Nanobody recognition of a bacterial RNA methyltransferase

The target is a bacterial RNA methyltransferase, or possibly one domain of it, and the binder is a nanobody.

Target sequence: MAYDEGLSFRVEEILADTSAFIAKKMFGGIGYLFRGNMTCGVIQNALIVRLSQQDYQTALQKPNTRKFEMTGKEMRGWLLVDPDGTSDDNDLKNWINSALQFSATLPPK

Starting nanobody: QVQLQESGGGLVQAGGSLRLSCAASGRTSSIDIMGWFRQAPGKEREFVTAINRRGEVLNYADSVKGRFTISRDNAKNTAYLQMNSLKPEDTAVYYCAGLVVRDGNFGDYREYWGQGTQVTVSS

Structure prediction before any mutation:
Amino acid sequence: MAYDEGLSFRVEEILADTSAFIAKKMFGGIGYLFRGNMTCGVIQNALIVRLSQQDYQTALQKPNTRKFEMTGKEMRGWLLVDPDGTSDDNDLKNWINSALQFSATLPPK
Amino acid sequence: QVQLQESGGGLVQAGGSLRLSCAASGRTSSIDIMGWFRQAPGKEREFVTAINRRGEVLNYADSVKGRFTISRDNAKNTAYLQMNSLKPEDTAVYYCAGLVVRDGNFGDYREYWGQGTQVTVSS
């Protein structure tokens, strides 16, 4: 499998509780779009979230986080959270809610 | 804006080797990731492997690990898939794909696909 389907199921459960979203399979993973803007997703075994630039900088100092560099360069605002950082349901929900907060500031597509 | 063309497919005996090429043309300096997918008859297209602009391999599908190797020549805007120890199960149309991420914004990307090249592995 190109991505962890157990994690994607947990993400979808949380998103169904909070907002409408569209799931889109992507190059090597799955992404979840809120009003046409990619908000979060699953790549391999990691959660990816899109955060404001300020929240991104703060989040990089937390454990189990790393830069998203799949293209060979840093994608500022896009954070990977490794499995130890998403194993707890409350931690996973908090990451997703942070991403939704940022995505809610973006114009619909 | 980006066109991808596969070559190197064909008929090969089990245990044999083939090397696929994917030549990119157009705005090729913007291609962040090049990769290979395959689709066997009656099955969904599946990920095989991908490589970024720094030559770092992202992953290999479990079914091809140790047998297939991806590489990339940025000067020629070409990705290669070396396929060794081929099995009948590798029979598929192989598609090259390219990903362009605009302005470092992963949410604003474009996917480009080649037309595919047939690989047939006979037992």

Numbering runs sequentially along each chain, not by an antibody scheme. All structures and binding effects described here are computed, and none has been measured.

The starting nanobody surrounds the target's Phe27 with Ile33, Phe37, Ala50, Ala97 and Leu99. In CDR2, Asn52 and Arg54 hydrogen-bond to the target's Met70–Gly72 backbone, and Arg54 pairs with its Glu69. In CDR3, Phe106 rests against target Met26, Met38, Phe68, Met70 and Trp78. Each variant mutates the best design so far, initially this one, and is compared with it.

1. I33E+F106M is predicted to bind far worse and is set aside. The nanobody's Ile33 originally touches target Phe27, Met70 and Thr71, while its Phe106 covers the methionine-rich patch. The variant has no reliable modelled placement, so its contacts are unknown. A charge on a nonpolar surface and the loss of an aromatic ring are both plausible causes.

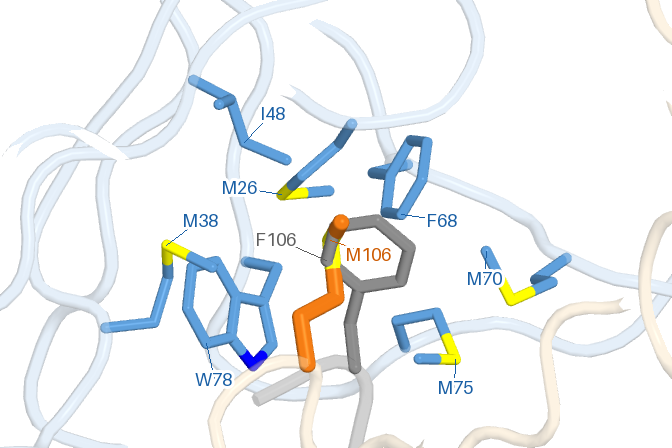
F106M near target Met26, Met38, Phe68 and Trp78, with the old side chain gray, the new one orange and target residues blue. Here and below, any dashes link polar atoms that lie close in one sampled model; the text counts only contacts that most of the models share.

2. R53L+L58Y leaves predicted binding about the same and is not kept. Leu53 removes a positive charge near the target's Lys73 but only grazes its Thr71. Tyr58 preserves leucine's contacts with target Met70 and Gln44, reaches Ile43 and hydrogen-bonds to the Gly28 backbone. These apparently favorable changes bring no net gain.

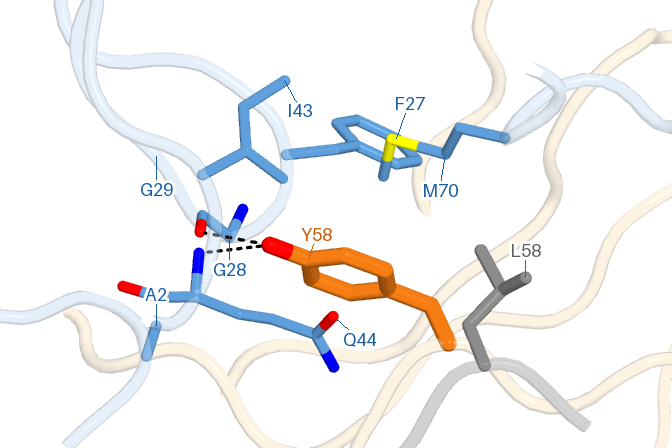
L58Y beside target Gly28, Ile43, Gln44 and Met70.

3. I33E+V101I is expected to reduce affinity sharply and is dropped. Again no dependable pose emerges. Exchanging Val101, which touches target Thr71, for isoleucine is conservative, so suspicion falls on the mutation shared with variant 1. Glu33 would probably pay heavily to shed water beside the target's Phe27 and Met70.

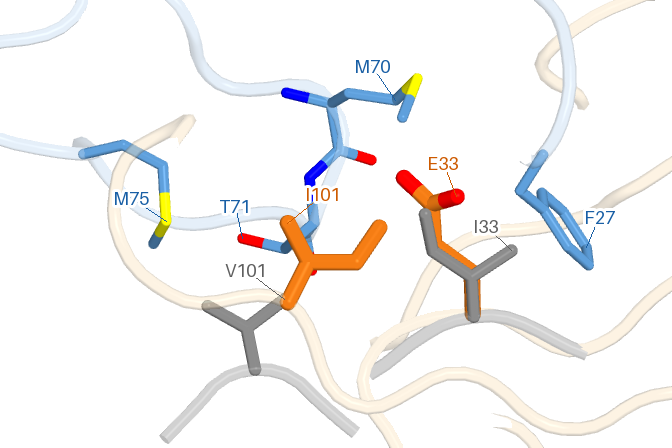
I33E+V101I laid onto the earlier design's pose, near target Phe27, Met70 and Thr71.

4. N105D is predicted to bind much more tightly and becomes the best design so far. Asn105 only brushes the target's Arg50 and Trp78, whereas aspartate forms salt bridges with its Arg50 and Lys109 and lies against Trp78. The two side chains are nearly the same shape, so complementary charge is the likely source of the gain.

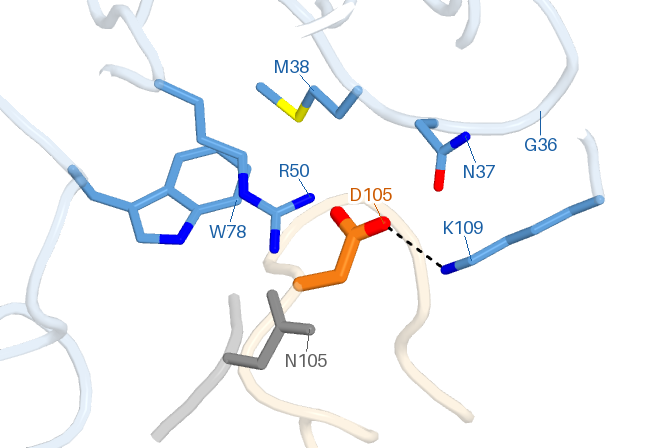
N105D among target Arg50, Trp78 and Lys109.

5. With V101H+F106M, the modelled interaction gets weaker, and neither mutation is retained. His101, like the valine in the current model, hardly meets target Thr71. Met106 keeps phenylalanine's partners and adds target Met38, Ile43 and Ile48, but the nanobody's Asp105 comes off target Trp78 and its Tyr109 loses a hydrogen bond to the target backbone. Wider contact at one position may come at its neighbors' expense.

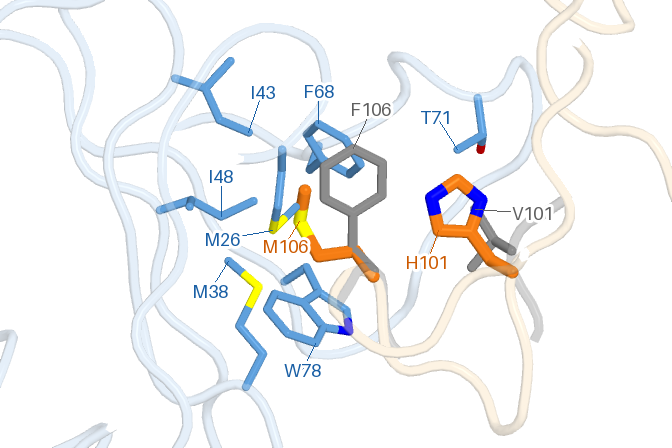
V101H+F106M with target Met26, Met38, Phe68, Thr71 and Trp78.

6. S29F+G104D is predicted to bind better, and both mutations are carried forward. Neither serine nor phenylalanine at 29 makes a lasting target contact. Asp104 keeps glycine's backbone hydrogen bond to target Trp78, while adding a salt bridge with Arg76 and packing against Met75. The contacts point to this second acidic residue as the contributor, although it is not tested alone.

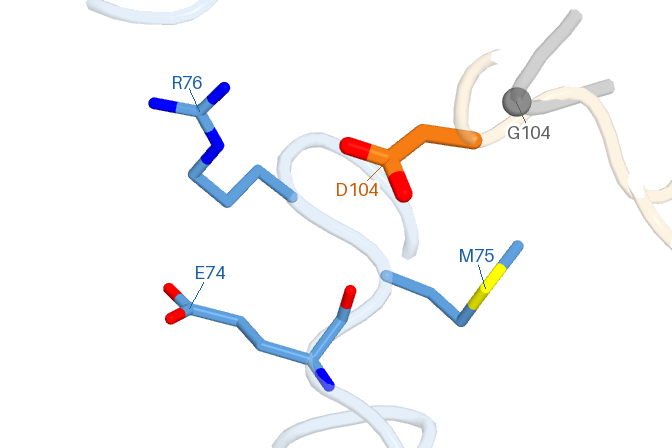
G104D beside target Glu74, Met75 and Arg76.

7. L58I+R110E is predicted to bind much more weakly and is discarded. Ile58 retains target Met70 and gains a backbone hydrogen bond to Gln44, but loses leucine's contact with Phe27. Position 110 has no persistent target partner with either charge. The nanobody shifts, breaking the backbone hydrogen bond between its Asp104 and target Trp78, and the two mutations' shares in this are unclear.

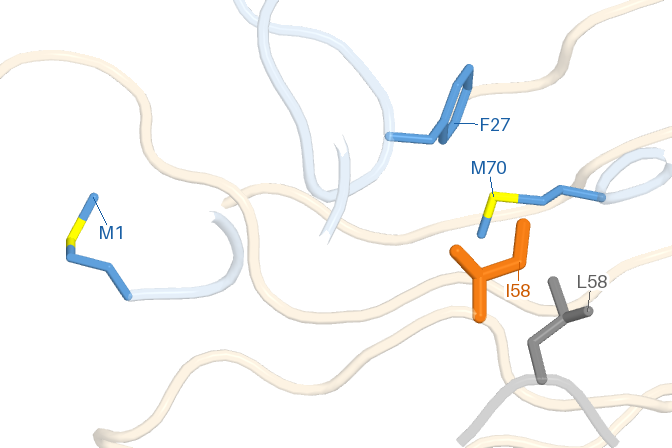
L58I near target Met1, Phe27 and Met70.

8. L99A is expected to reduce affinity greatly, so Leu99 stays. Leucine presses against the target's Phe27, which alanine scarcely reaches. The nanobody's Phe47 and Leu58 also lose touch with that ring. In this setting, shortening the side chain appears to loosen the whole enclosure around it.

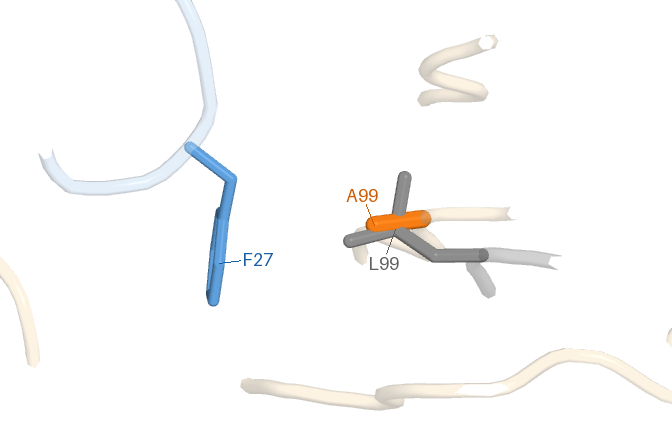
L99A next to target Phe27.

9. L58I alone is predicted to bind worse and is not adopted. Isoleucine again holds target Met70 without reaching Phe27, and the nanobody's Asp104 loses contact with target Met75. Leucine's shape seems to fit this design better. The penalty is smaller than in variant 7, suggesting that R110E adds harm there despite having no steady target contact.

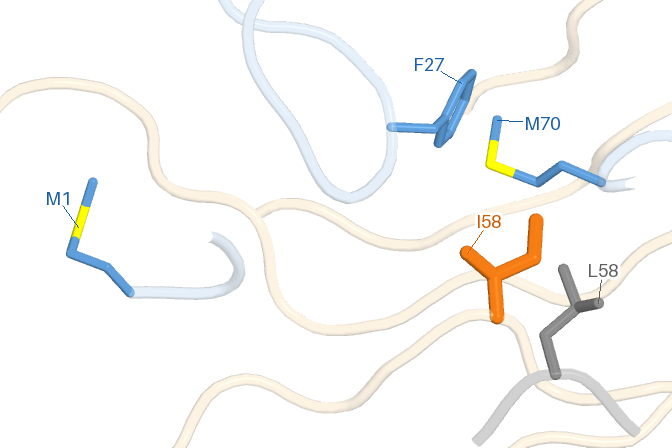
L58I with target Met1, Phe27 and Met70.

10. With L99A+F106P, the modelled interaction gets stronger, giving a new best design so far. Pro106 keeps target Met38, Met70 and Trp78, gives up Phe68 and gains Met26 and Met75. Ala99 now sits against target Phe27. Since L99A alone is strongly unfavorable, proline makes the difference in this pairing. Its compact, rigid ring may reshape CDR3 so that a small residue at 99 suffices.

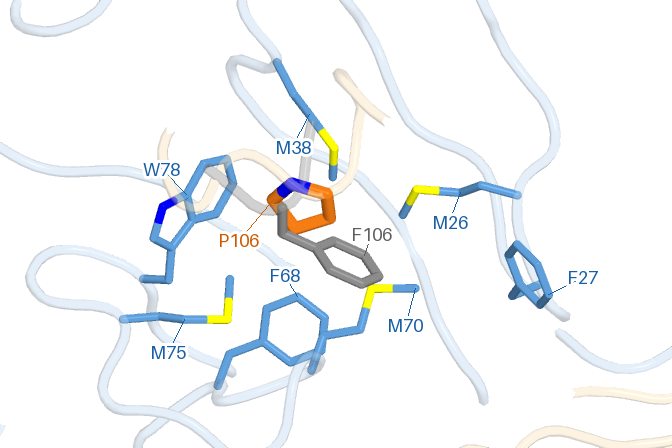
F106P among target Met26, Met38, Met70, Met75 and Trp78.

11. G35V+D105E is predicted to bind far worse and is set aside. Unlike glycine, Val35 contacts the target's Phe27, but the nanobody's Phe37 and Phe47 both lose that ring. Glu105 preserves aspartate's salt bridge with target Lys109 and hydrogen bond to the Met38 backbone, while losing Trp78. Crowding around the target's Phe27 is a plausible cause, though the longer acid could contribute.

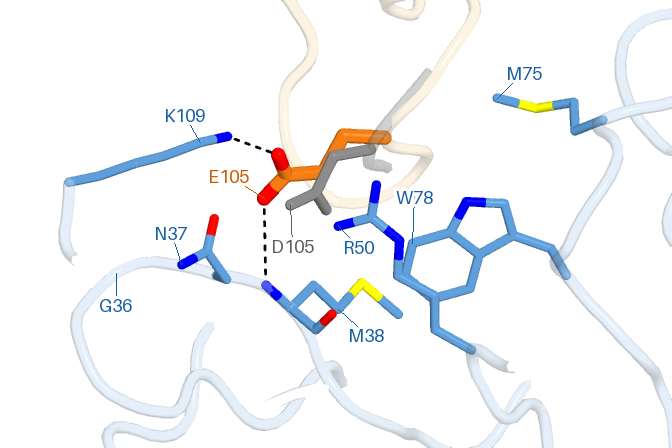
D105E near target Met38, Trp78 and Lys109.

12. G98I+A99V weakens the modelled interaction substantially and is dropped. Gly98 skims target Phe27, whereas Ile98 finds no stable partner. Val99 touches the ring as alanine does, yet the nanobody's Phe37 and Phe47 again lose it. Two bulkier, branched residues may distort the base of CDR3 and unseat the ring.

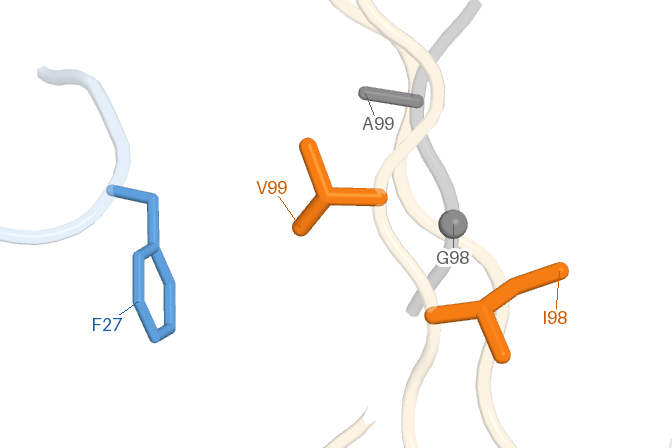
G98I+A99V beside target Phe27.

13. N52Y+R54M is expected to reduce affinity severely and is not kept. Tyr52 exchanges asparagine's hydrogen bond to the target's Glu69 backbone for packing on Met70. Met54 still touches target Gly72, but loses arginine's hydrogen bond to it and salt bridge with Glu69. The neighboring Arg53 also loses its backbone bond to target Thr71. Nonpolar contact seems a poor substitute for this polar network.

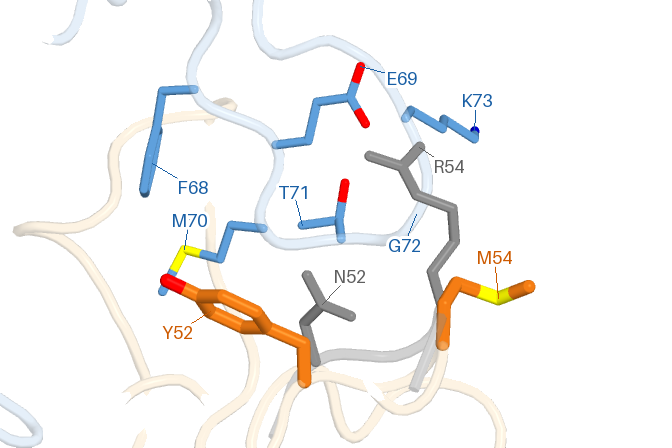
N52Y+R54M along target Glu69, Met70, Thr71 and Gly72.

14. A50V has little effect on predicted affinity, and Ala50 remains. Both side chains rest on target Phe27. With valine, the nanobody's Ala97 loses that contact, and its Asn52 and Leu58 each lose a hydrogen bond. This side of the pocket appears to accept slightly more bulk without rewarding it.

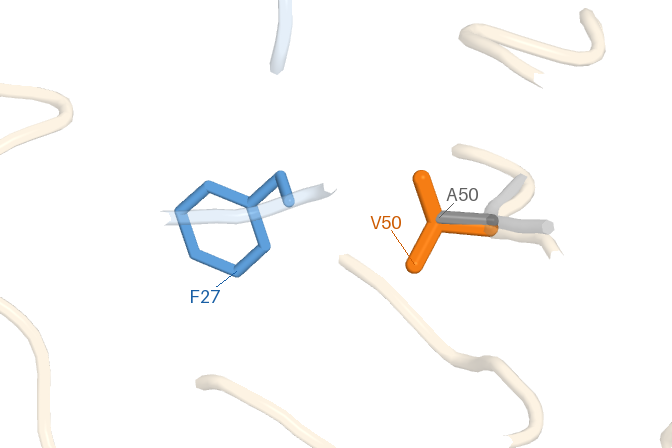
A50V against target Phe27.

15. I33L+A99L is predicted to bind much more weakly and is discarded. Leu33 keeps isoleucine's contacts with target Phe27 and Met70, and Leu99 touches Phe27 as alanine does. However, the nanobody's Asn52 and Arg54 both lose their bonds to target Glu69. Leucine at 99 suits the Phe106 design but may fit poorly with Pro106, although I33L could equally be responsible.

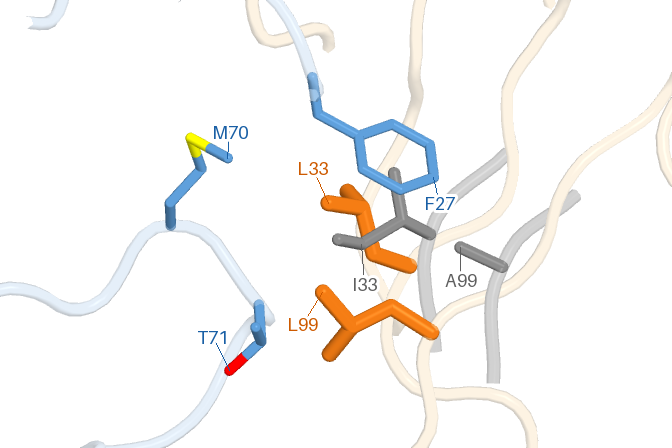
I33L+A99L near target Phe27, Met70 and Thr71.

16. G35V alone is predicted to bind far worse, so Gly35 stays. Valine again adds a contact with target Phe27, while the nanobody's Phe47 loses target Ala2 and Gly28. The space left by glycine probably helps the ring settle. This mutation suffices to explain variant 11, leaving the effect of D105E unresolved.

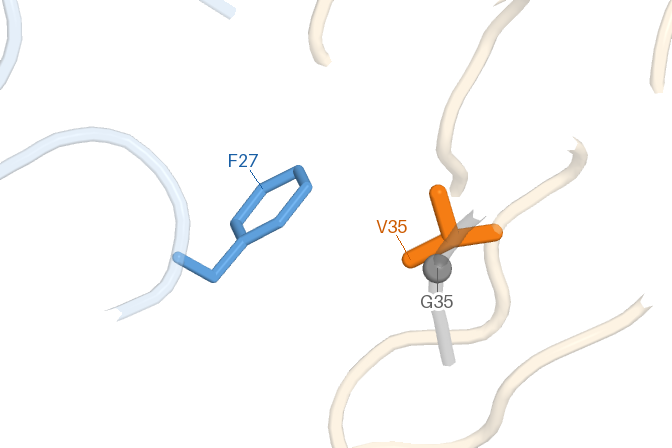
G35V next to target Phe27.

17. L58V+R102S is predicted to bind about equally well and is not adopted. Val58 keeps the backbone hydrogen bond to target Gln44 but no longer reaches Met70. Ser102 grazes target Lys73 and Met75, whereas arginine has no steady partner. Either both mutations matter little or their effects cancel.

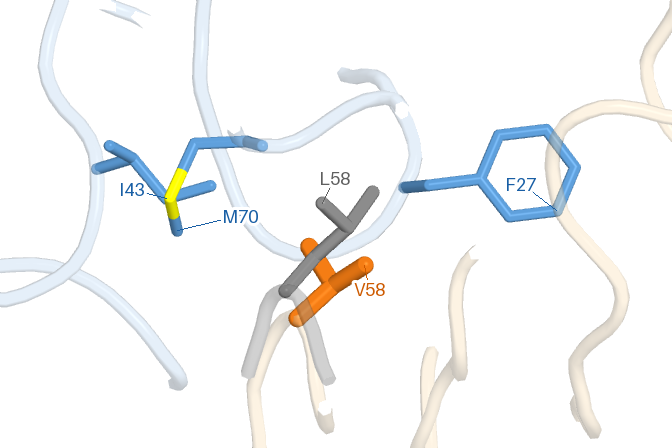
L58V near target Phe27, Ile43 and Met70.

The best design overall is variant 10, carrying S29F+L99A+G104D+N105D+F106P. It is predicted to bind far better than the starting nanobody, and its interface is modelled with confidence.

Final nanobody: QVQLQESGGGLVQAGGSLRLSCAASGRTFSIDIMGWFRQAPGKEREFVTAINRRGEVLNYADSVKGRFTISRDNAKNTAYLQMNSLKPEDTAVYYCAGAVVRDDDPGDYREYWGQGTQVTVSS

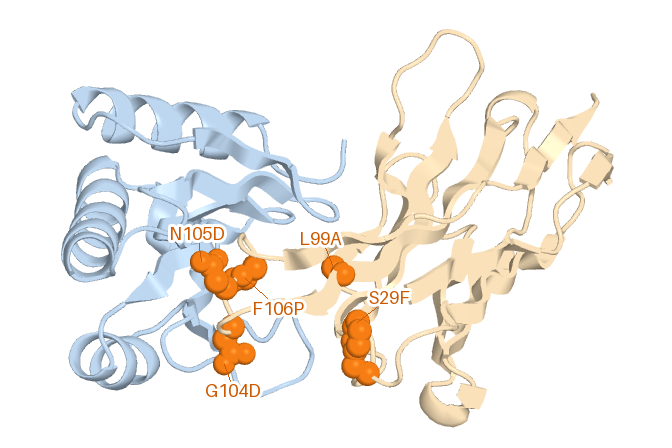
The final complex, with the target pale blue, the nanobody pale orange and side chains that differ from the start as orange spheres.

The predictions favor a nonpolar pocket with room for the target's Phe27, lined by the nanobody's Ile33, Phe37, Phe47, Ala50, Ala97 and Ala99, with glycines at 35 and 98. Against the target's methionines and Trp78, they favor Pro106 paired with Ala99. These positions are best chosen together, since alanine at 99 does poorly with Phe106.

Around this core, the predictions favor acidic CDR3 residues facing the target's basic side chains. Asp105 gives the clearest single gain and, in the final model, joins Asp103 and Asp108 in pairing with target Lys109, while Asp104 holds a backbone bond to target Trp78. The target's Glu69–Gly72 loop is best met by the polar Asn52 and Arg54.

The models argue against valine at 35, isoleucine at 58 and, less directly, a charge at 33, added bulk at the base of CDR3 and loss of the polar CDR2 pair. An added contact is worth little here if it displaces those already holding the target.